# Swapping residues in a nanobody against a DUF3291 protein

The target was a DUF3291 domain-containing protein from Actinomycetes, and the sequence used may be a single domain of it. Every structure and every effect on binding described here was computed, not measured.

Target sequence: MVVMASRFQLGRWRDVIPFLLAALQIRRQMLRSPGVVGVSLIAKPFAKTFYTLSAWNDRDALDSAVAQQPHLDVMTRFRTRTKGSVFVFWPLGGTHLPPRWDDARSRLDEEARRATPRSRSR

Starting nanobody, numbered sequentially along the chain: QVQLVESGGGMVQPGGSLRLSCAASGFTFSDKTMSWVRRAPGKGPEWVSTISSSGSRTDYADSVKGRFTISRDNAKNTLYLQMNSLKPEDTALYYCAKLYFTGHGAGFYWGQGTQVTVSS

Predicted structure:
């Protein structure tokens, strides 16, 4: 199975509540998607920062869920409103469930040091 | 570079059919989930359909279920959309879309699109 972790930072305070509401809507969508194992969200609104952690049976299940509504609409609305985003993916065996937030944060921090987001598609 | 080239659009009367194609290059097509997305005049992008990397799983928006069929040919790096029983509300620019998830962000690559117009 595959685990995804993400971190989103917002540029403007007025986007914090709309993004939180959108993230909760997406969490609900993801929990209903075929092949999901689990979805967690940590919101740090005073830092304008949001973390996600999700586990999926396979990568196709993850990709299919992300491609559908309302996730597509949310990605479109917030694409220019984030200061930055970081994503990491790794395999996880069933005996290691649930994925750990300390591991996810460590992986996100490492990826952020390596990431240079120049070539994002529109 | 990822390149997606849509074709097969045109004008058709209500109830008609069209088959869209998308030629993909610059990535390993057989490893990737692919989607069709459409944009009607004056509206934002609307998800239409998604197909898994092997083609074994397909999903459709409620508005097109039973009328549209997504398929792929991994040997030819080509994605297809068979559109039957077309309605005026299906009029849109249709895009072949590839989800990207990198350490630097998430979004969609898509091509120039192919226009589908359904009118009497």
């Amino acid at each position: 199975m595959v685990v995804m972790a993400s971190r989103f930072q917002l540029g403007r305070w007025r986007d914090v509540i709309p993004f939180l509401l959108a993230a909760l809507q997406i969490r609900r969508q993801m929990l209903r998607s075929p092949g999901v194992v689990g979805v967690s969200l940590i919101a740090k609104p005073f830092a304008k920062t949001f973390y996600t952690l999700s586990a999926w049976n396979d990568r196709d299940a993850l990709d299919s869920a992300v491609a559908q509504q309302p996730h597509l609409d949310v990605m479109t609305r917030f694409r220019t409103r984030t200061k930055g985003s970081v994503f990491v993916f790794w395999p996880l065996g069933g005996t290691h469930l649930p994925p750990r937030w300390d591991d996810a944060r460590s992986r996100l921090d490492e990826e952020a040091r390596r990431a240079t987001p120049r070539s994002r598609s529109r | 570079q990822v390149q997606l080239v849509e074709s097969g659009g045109g004008m058709v009367q209500p109830g008609g059919s069209l088959r869209l194609s998308c030629a993909a290059s610059g990535f390993t097509f057989s490893d990737k989930t692919m989607s069709w997305v459409r944009r009607a005049p004056g509206k934002g992008p609307e998800w239409v359909s998604t197909i898994s990397s092997s083609g074994s799983r397909t999903d459709y928006a409620d508005s097109v279920k039973g009328r549209f069929t997504i398929s792929r040919d991994n040997a030819k790096n080509t994605l297809y959309l068979q559109m039957n029983s077309l309605k005026p509300e299906d009029t849109a620019l249709y895009y072949c879309a590839k989800l990207y998830f990198t350490g630097h962000g998430a979004g969609f690559y898509w091509g120039q699109g192919t226009q589908v117009t359904v009118s009497s």

In the starting model, nanobody T33 in CDR1 and S53 in CDR2 hydrogen-bonded to target D60, on a helix. Framework residues V37 and W47 rested against target L72 and the A67–Q68 pair, respectively. From CDR3, L99, F101 and F108 covered a largely nonpolar surface that included target V66, M75, F87 and F89. Each step below altered the baseline, meaning the best design up to that point.

Step 1. Swapping T50→D and S53→R together in CDR2 lowered predicted affinity. T50 had rested on target S64, and S53 had hydrogen-bonded to target D60. The variant could not be placed reliably, so its contacts were unknown and neither swap could be singled out.

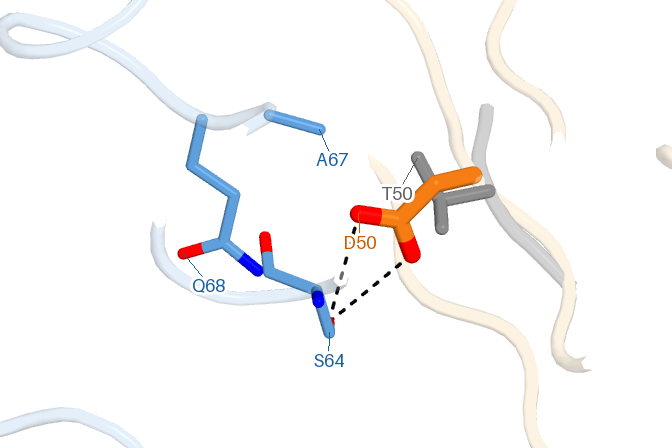
T50→D is shown near target S64, A67 and Q68, with the old side chain gray, the new one orange and target residues blue. These views use one predicted model apiece and draw its polar contacts as dashes; the text follows the consensus of the predictions, so the two can differ.

Step 2. The CDR2 swap S52→R was predicted to be deleterious. Serine had sat against target D60, and arginine yielded no dependable pose. Although its charge complements aspartate, arginine may have been too long for this spot.

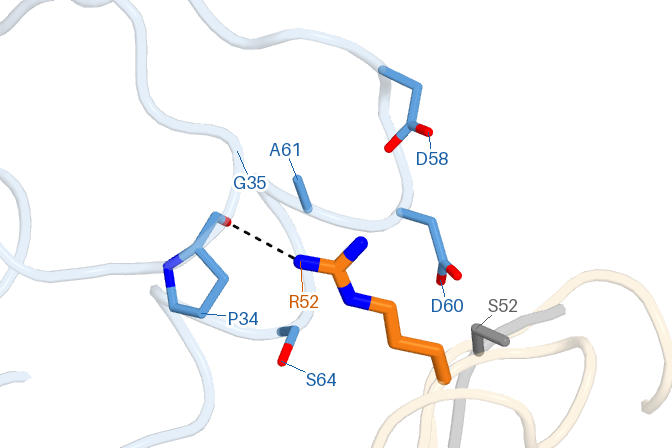
S52→R is shown with target D58, D60, A61 and S64.

Step 3. With G107→W in CDR3, the nanobody was expected to be a weaker binder. Glycine had only grazed target M75, and the variant's position was uncertain. Perhaps the loop had no room for a large ring.

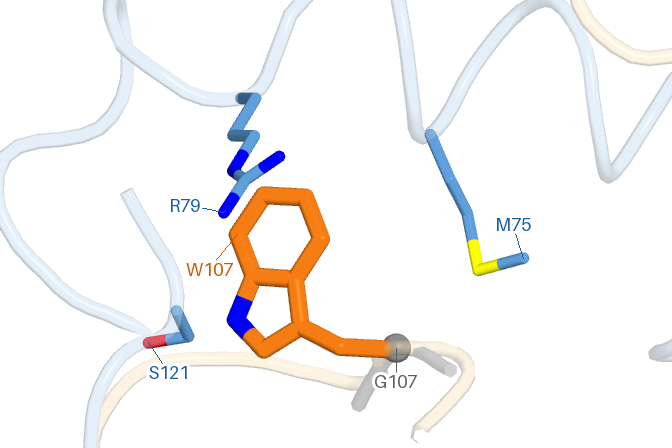
G107→W appears beside target M75, R79 and S121.

Step 4. Predicted affinity was higher after G103→K in CDR3, which became the baseline. Glycine had brushed target S85 and several other residues, whereas lysine formed a backbone-to-backbone hydrogen bond with S85, on a strand. Because that bond used no side-chain atoms, lysine may have helped by changing how the loop lay.

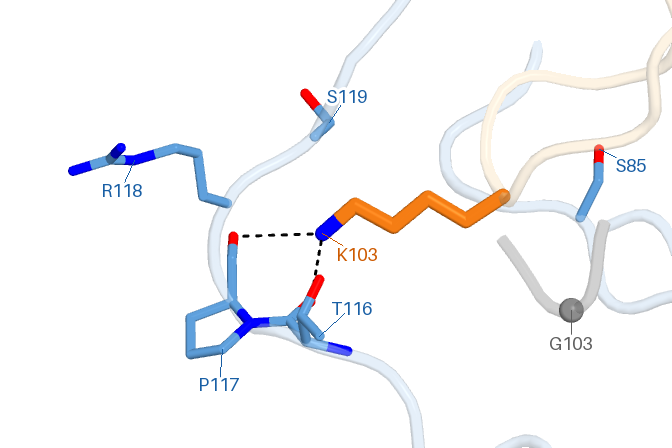
G103→K is shown near target S85 and T116–S119, with the old binder laid onto the new pose.

Step 5. T33→V in CDR1 was predicted to be strongly deleterious. Threonine had hydrogen-bonded to target D60 and leaned on D63, and no reliable pose emerged with valine. The two side chains are similar in shape, which suggested that threonine's hydroxyl mattered.

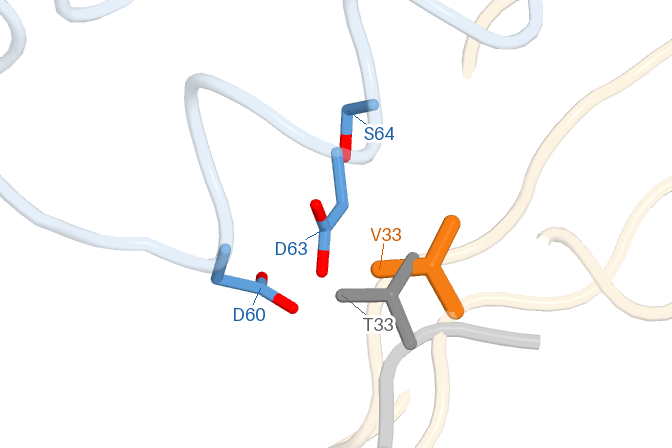
T33→V is drawn with target D60, D63 and S64.

Step 6. K103→R in CDR3 was predicted to be beneficial and was carried forward. Arginine kept the backbone bond with target S85 and reached A115, although framework P45 lost a backbone hydrogen bond to target Q69. The extra reach may have helped, but the A115 contact did not persist in later models.

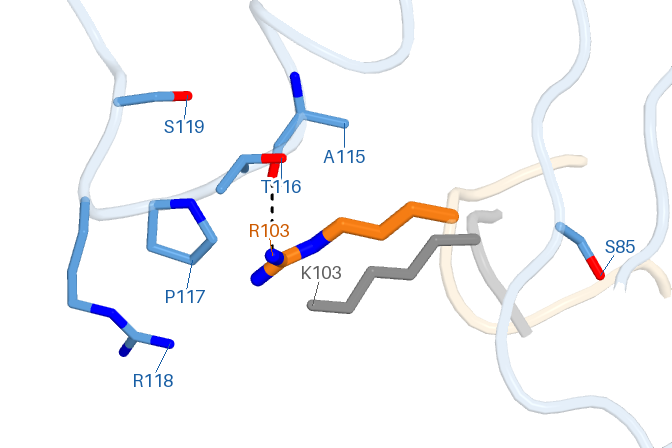
K103→R appears with target S85 and A115–S119.

Step 7. The design with K32→H in CDR1 and S54→D in CDR2 was expected to be a stronger binder, and both swaps joined the baseline. Position 32 still only skimmed target D60, and position 54 still had no stable contact, so neither explained the gain directly. Elsewhere, nanobody P45 regained its bond to target Q69 and settled against L72.

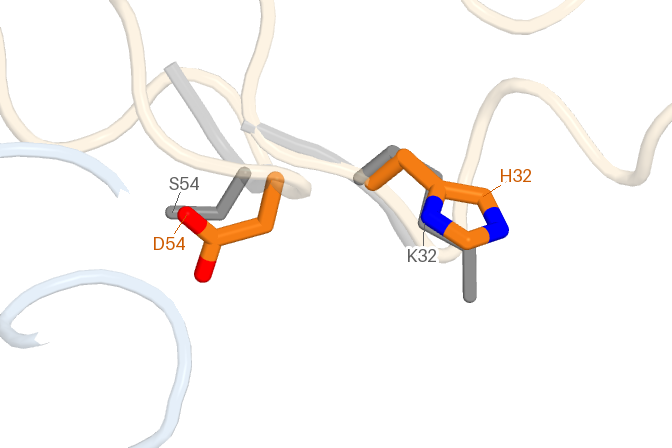
K32→H and S54→D are shown with no target residue close enough to draw.

Step 8. Y100→I in CDR3 gave lower predicted affinity. Tyrosine had both lain against target R79 and hydrogen-bonded to it, while isoleucine made no lasting contact. Nanobody P45 also lost its bond to target Q69, and nanobody F108 left target M75. An aromatic ring bearing a hydroxyl probably suited arginine better than a branched hydrocarbon did.

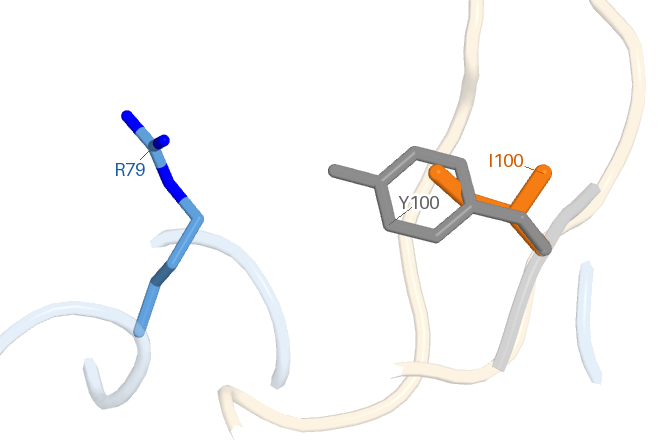
Y100→I is shown beside target R79.

Step 9. Together, T33→V in CDR1 and H104→Y in CDR3 were predicted to be deleterious. Valine touched target D60 and D63 but lacked threonine's hydrogen bond, and nanobody D54 came near the like-charged target D60. Histidine had only brushed target R79, T82 and S85, whereas Y104 gained a backbone hydrogen bond to S85, as did nanobody T102 and R103. Given step 5, valine was the likelier cause of the decline.

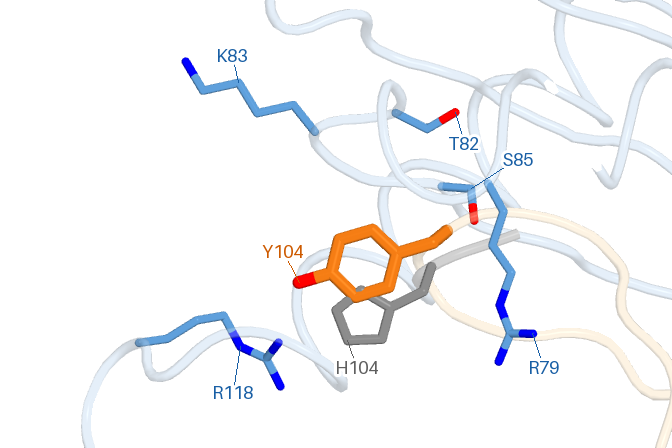
H104→Y is drawn with target R79, T82, K83 and S85.

Step 10. Predicted affinity was far lower with L99→P in CDR3. Leucine had spanned target D63, V66 and M75, but proline reached only D63. Nanobody F108 picked up a contact with target V66, apparently too little to replace the lost nonpolar packing. Proline may also have strained the loop.

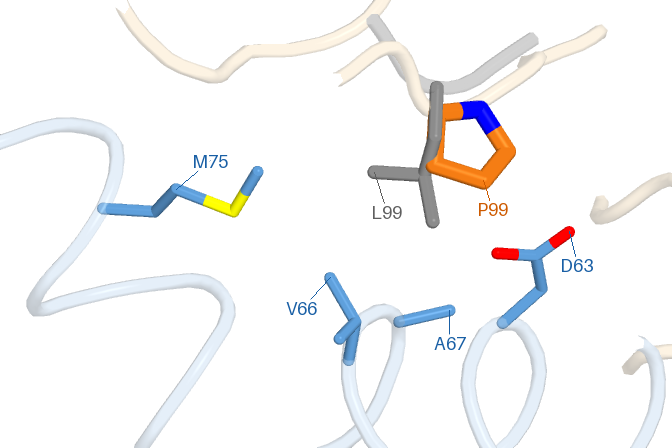
L99→P appears among target D63, V66, A67 and M75.

Step 11. Carrying L99→V and G107→E in CDR3, the nanobody was expected to be a weaker binder. Valine kept target V66 and gained A67 but lost D63 and M75. Glutamate formed a salt bridge with target R79, which glycine had hardly touched, and nanobody T33 and F101 gained contacts with target S64 and M4, respectively. Shortening leucine may have outweighed these additions, though neither swap was tested alone.

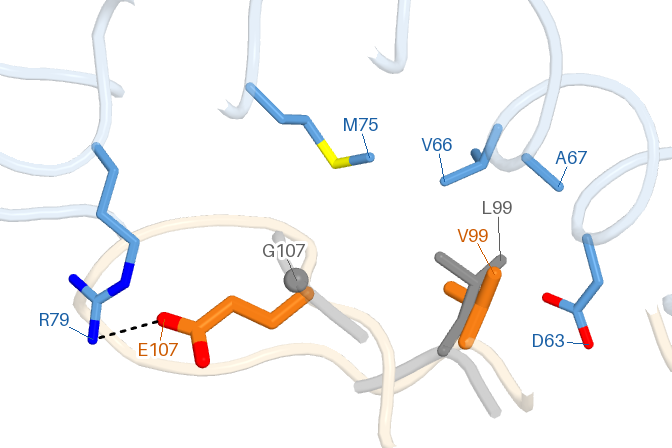
L99→V and G107→E are shown with target D63, V66, A67, M75 and R79.

Step 12. F27→L in CDR1 with F108→T in CDR3 lowered predicted affinity sharply, and the complex could not be modelled with confidence. F27 had made no consistent contact, while F108 had covered target A67, L72 and M75. Putting a small polar residue on that hydrophobic patch was the more plausible cause, although the pairing left this unproven.

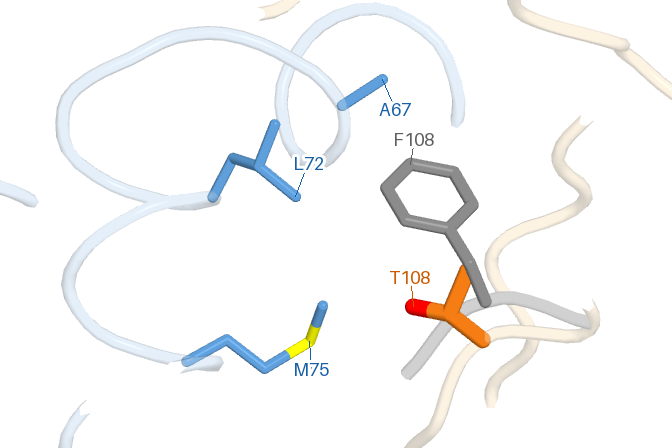
F108→T is drawn beside target A67, L72 and M75.

Step 13. The combination of S53→L in CDR2 and R103→D in CDR3 was predicted to be highly deleterious, leaving no trustworthy pose. Leucine lacked the hydroxyl that serine had offered target D60, and aspartate reversed the charge of the residue bonded to target S85. Either swap, or both, could have been responsible.

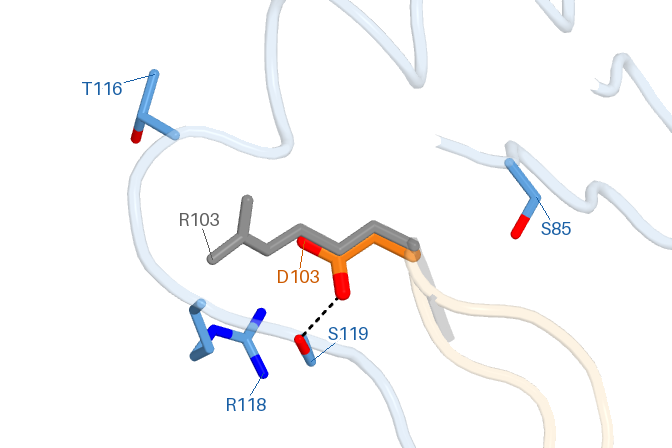
R103→D appears near target S85, T116, R118 and S119.

Step 14. A106→M in CDR3 was predicted to be neutral, so the baseline kept alanine. Methionine retained alanine's contact with target M75 and added H71 and F87. The site seemed to accept a longer, flexible side chain without rewarding it.

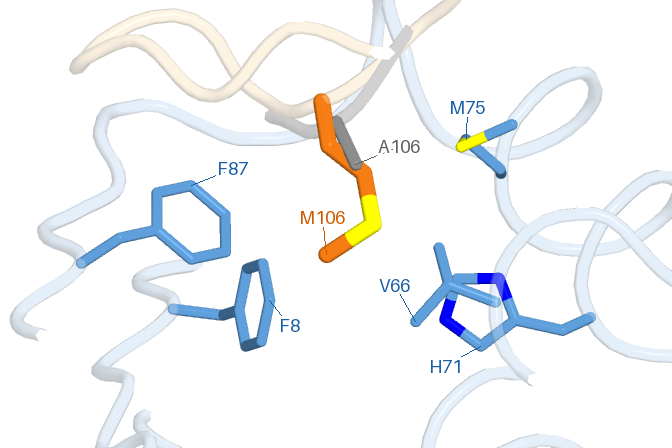
A106→M is shown among target F8, V66, H71, M75 and F87.

Step 15. At the same position, A106→P left predicted affinity lower. Proline kept target M75, added V66, H71 and F87, and made a backbone hydrogen bond to R79. Nanobody R103 also gained a backbone bond to target S85. These contacts did not explain the loss, which may have reflected proline's constraint on the backbone.

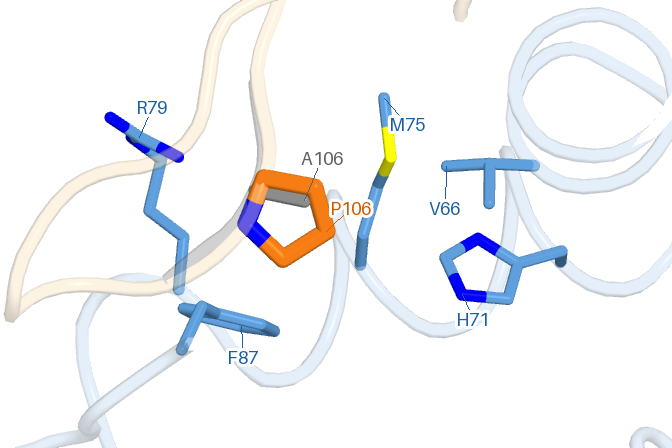
A106→P is drawn with target V66, H71, M75, R79 and F87.

Step 16. With G26→R in CDR1 and L99→N in CDR3, the design was expected to be a much weaker binder. Position 26 had no stable contact before or after. Asparagine hydrogen-bonded to target D63 but gave up V66 and M75. New contacts from nanobody F101 to target M4, and from nanobody T102 and R103 to target S85, did not compensate. As in steps 10 and 11, losing leucine's nonpolar reach was a likely cost.

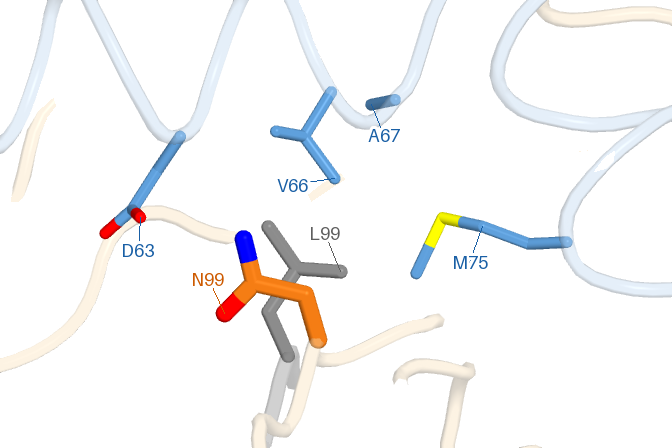
L99→N appears with target D63, V66, A67 and M75.

Step 17. Predicted affinity was essentially unchanged by H104→F in CDR3, and histidine stayed. Both rings only grazed target R79, T82 and S85, suggesting that this side chain contributed little.

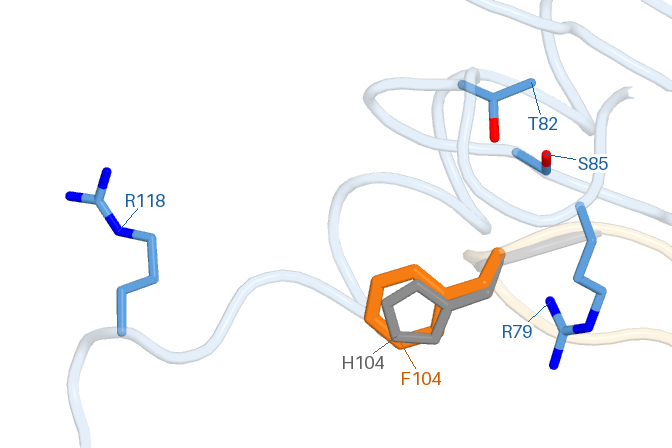
H104→F is shown near target R79, T82, S85 and R118.

The best design was the baseline from step 7, which differed from the start by K32→H, S54→D and G103→R. Its predicted affinity was far higher than the starting nanobody's, and its interface was modelled with moderate confidence.

Final nanobody: QVQLVESGGGMVQPGGSLRLSCAASGFTFSDHTMSWVRRAPGKGPEWVSTISSDGSRTDYADSVKGRFTISRDNAKNTLYLQMNSLKPEDTALYYCAKLYFTRHGAGFYWGQGTQVTVSS

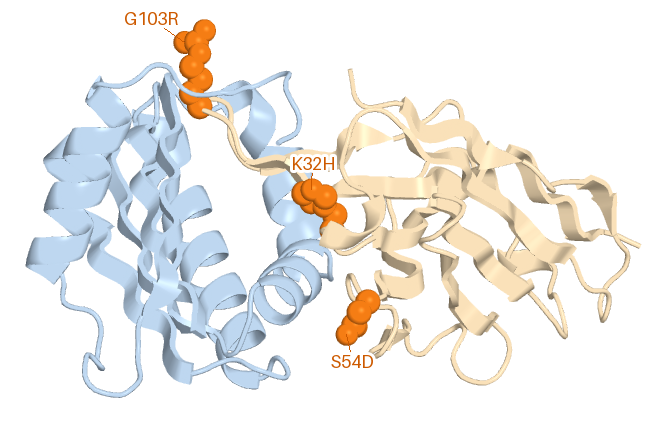
The whole final complex is shown with the target pale blue, the binder pale orange and side chains that differ from the start as orange spheres.

Around target D60, the predictions favored small polar side chains: nanobody T33, S52 and S53. Nearby, nanobody R57 formed salt bridges with target D58 and D60 in the final model. The target's nonpolar surface, including V66, A67, L72, M75 and F87, was matched by hydrophobic L99, F101 and F108, supported by framework V37, P45 and W47. Of these, only L99 and F108 were varied, and every design that replaced either fared worse.

Target R79 was better served by tyrosine than by isoleucine at nanobody position 100. Beside target S85, the predictions favored a long, positively charged residue at 103, with arginine ahead of lysine. H32 and D54 were favored as a pair, for reasons that remained unclear. The predictions argued against removing the hydroxyl at 33, adding bulk at 52 or 107, placing proline at 99 or 106, and making 99 or 108 smaller or polar. Extra contacts alone did not reliably raise predicted affinity.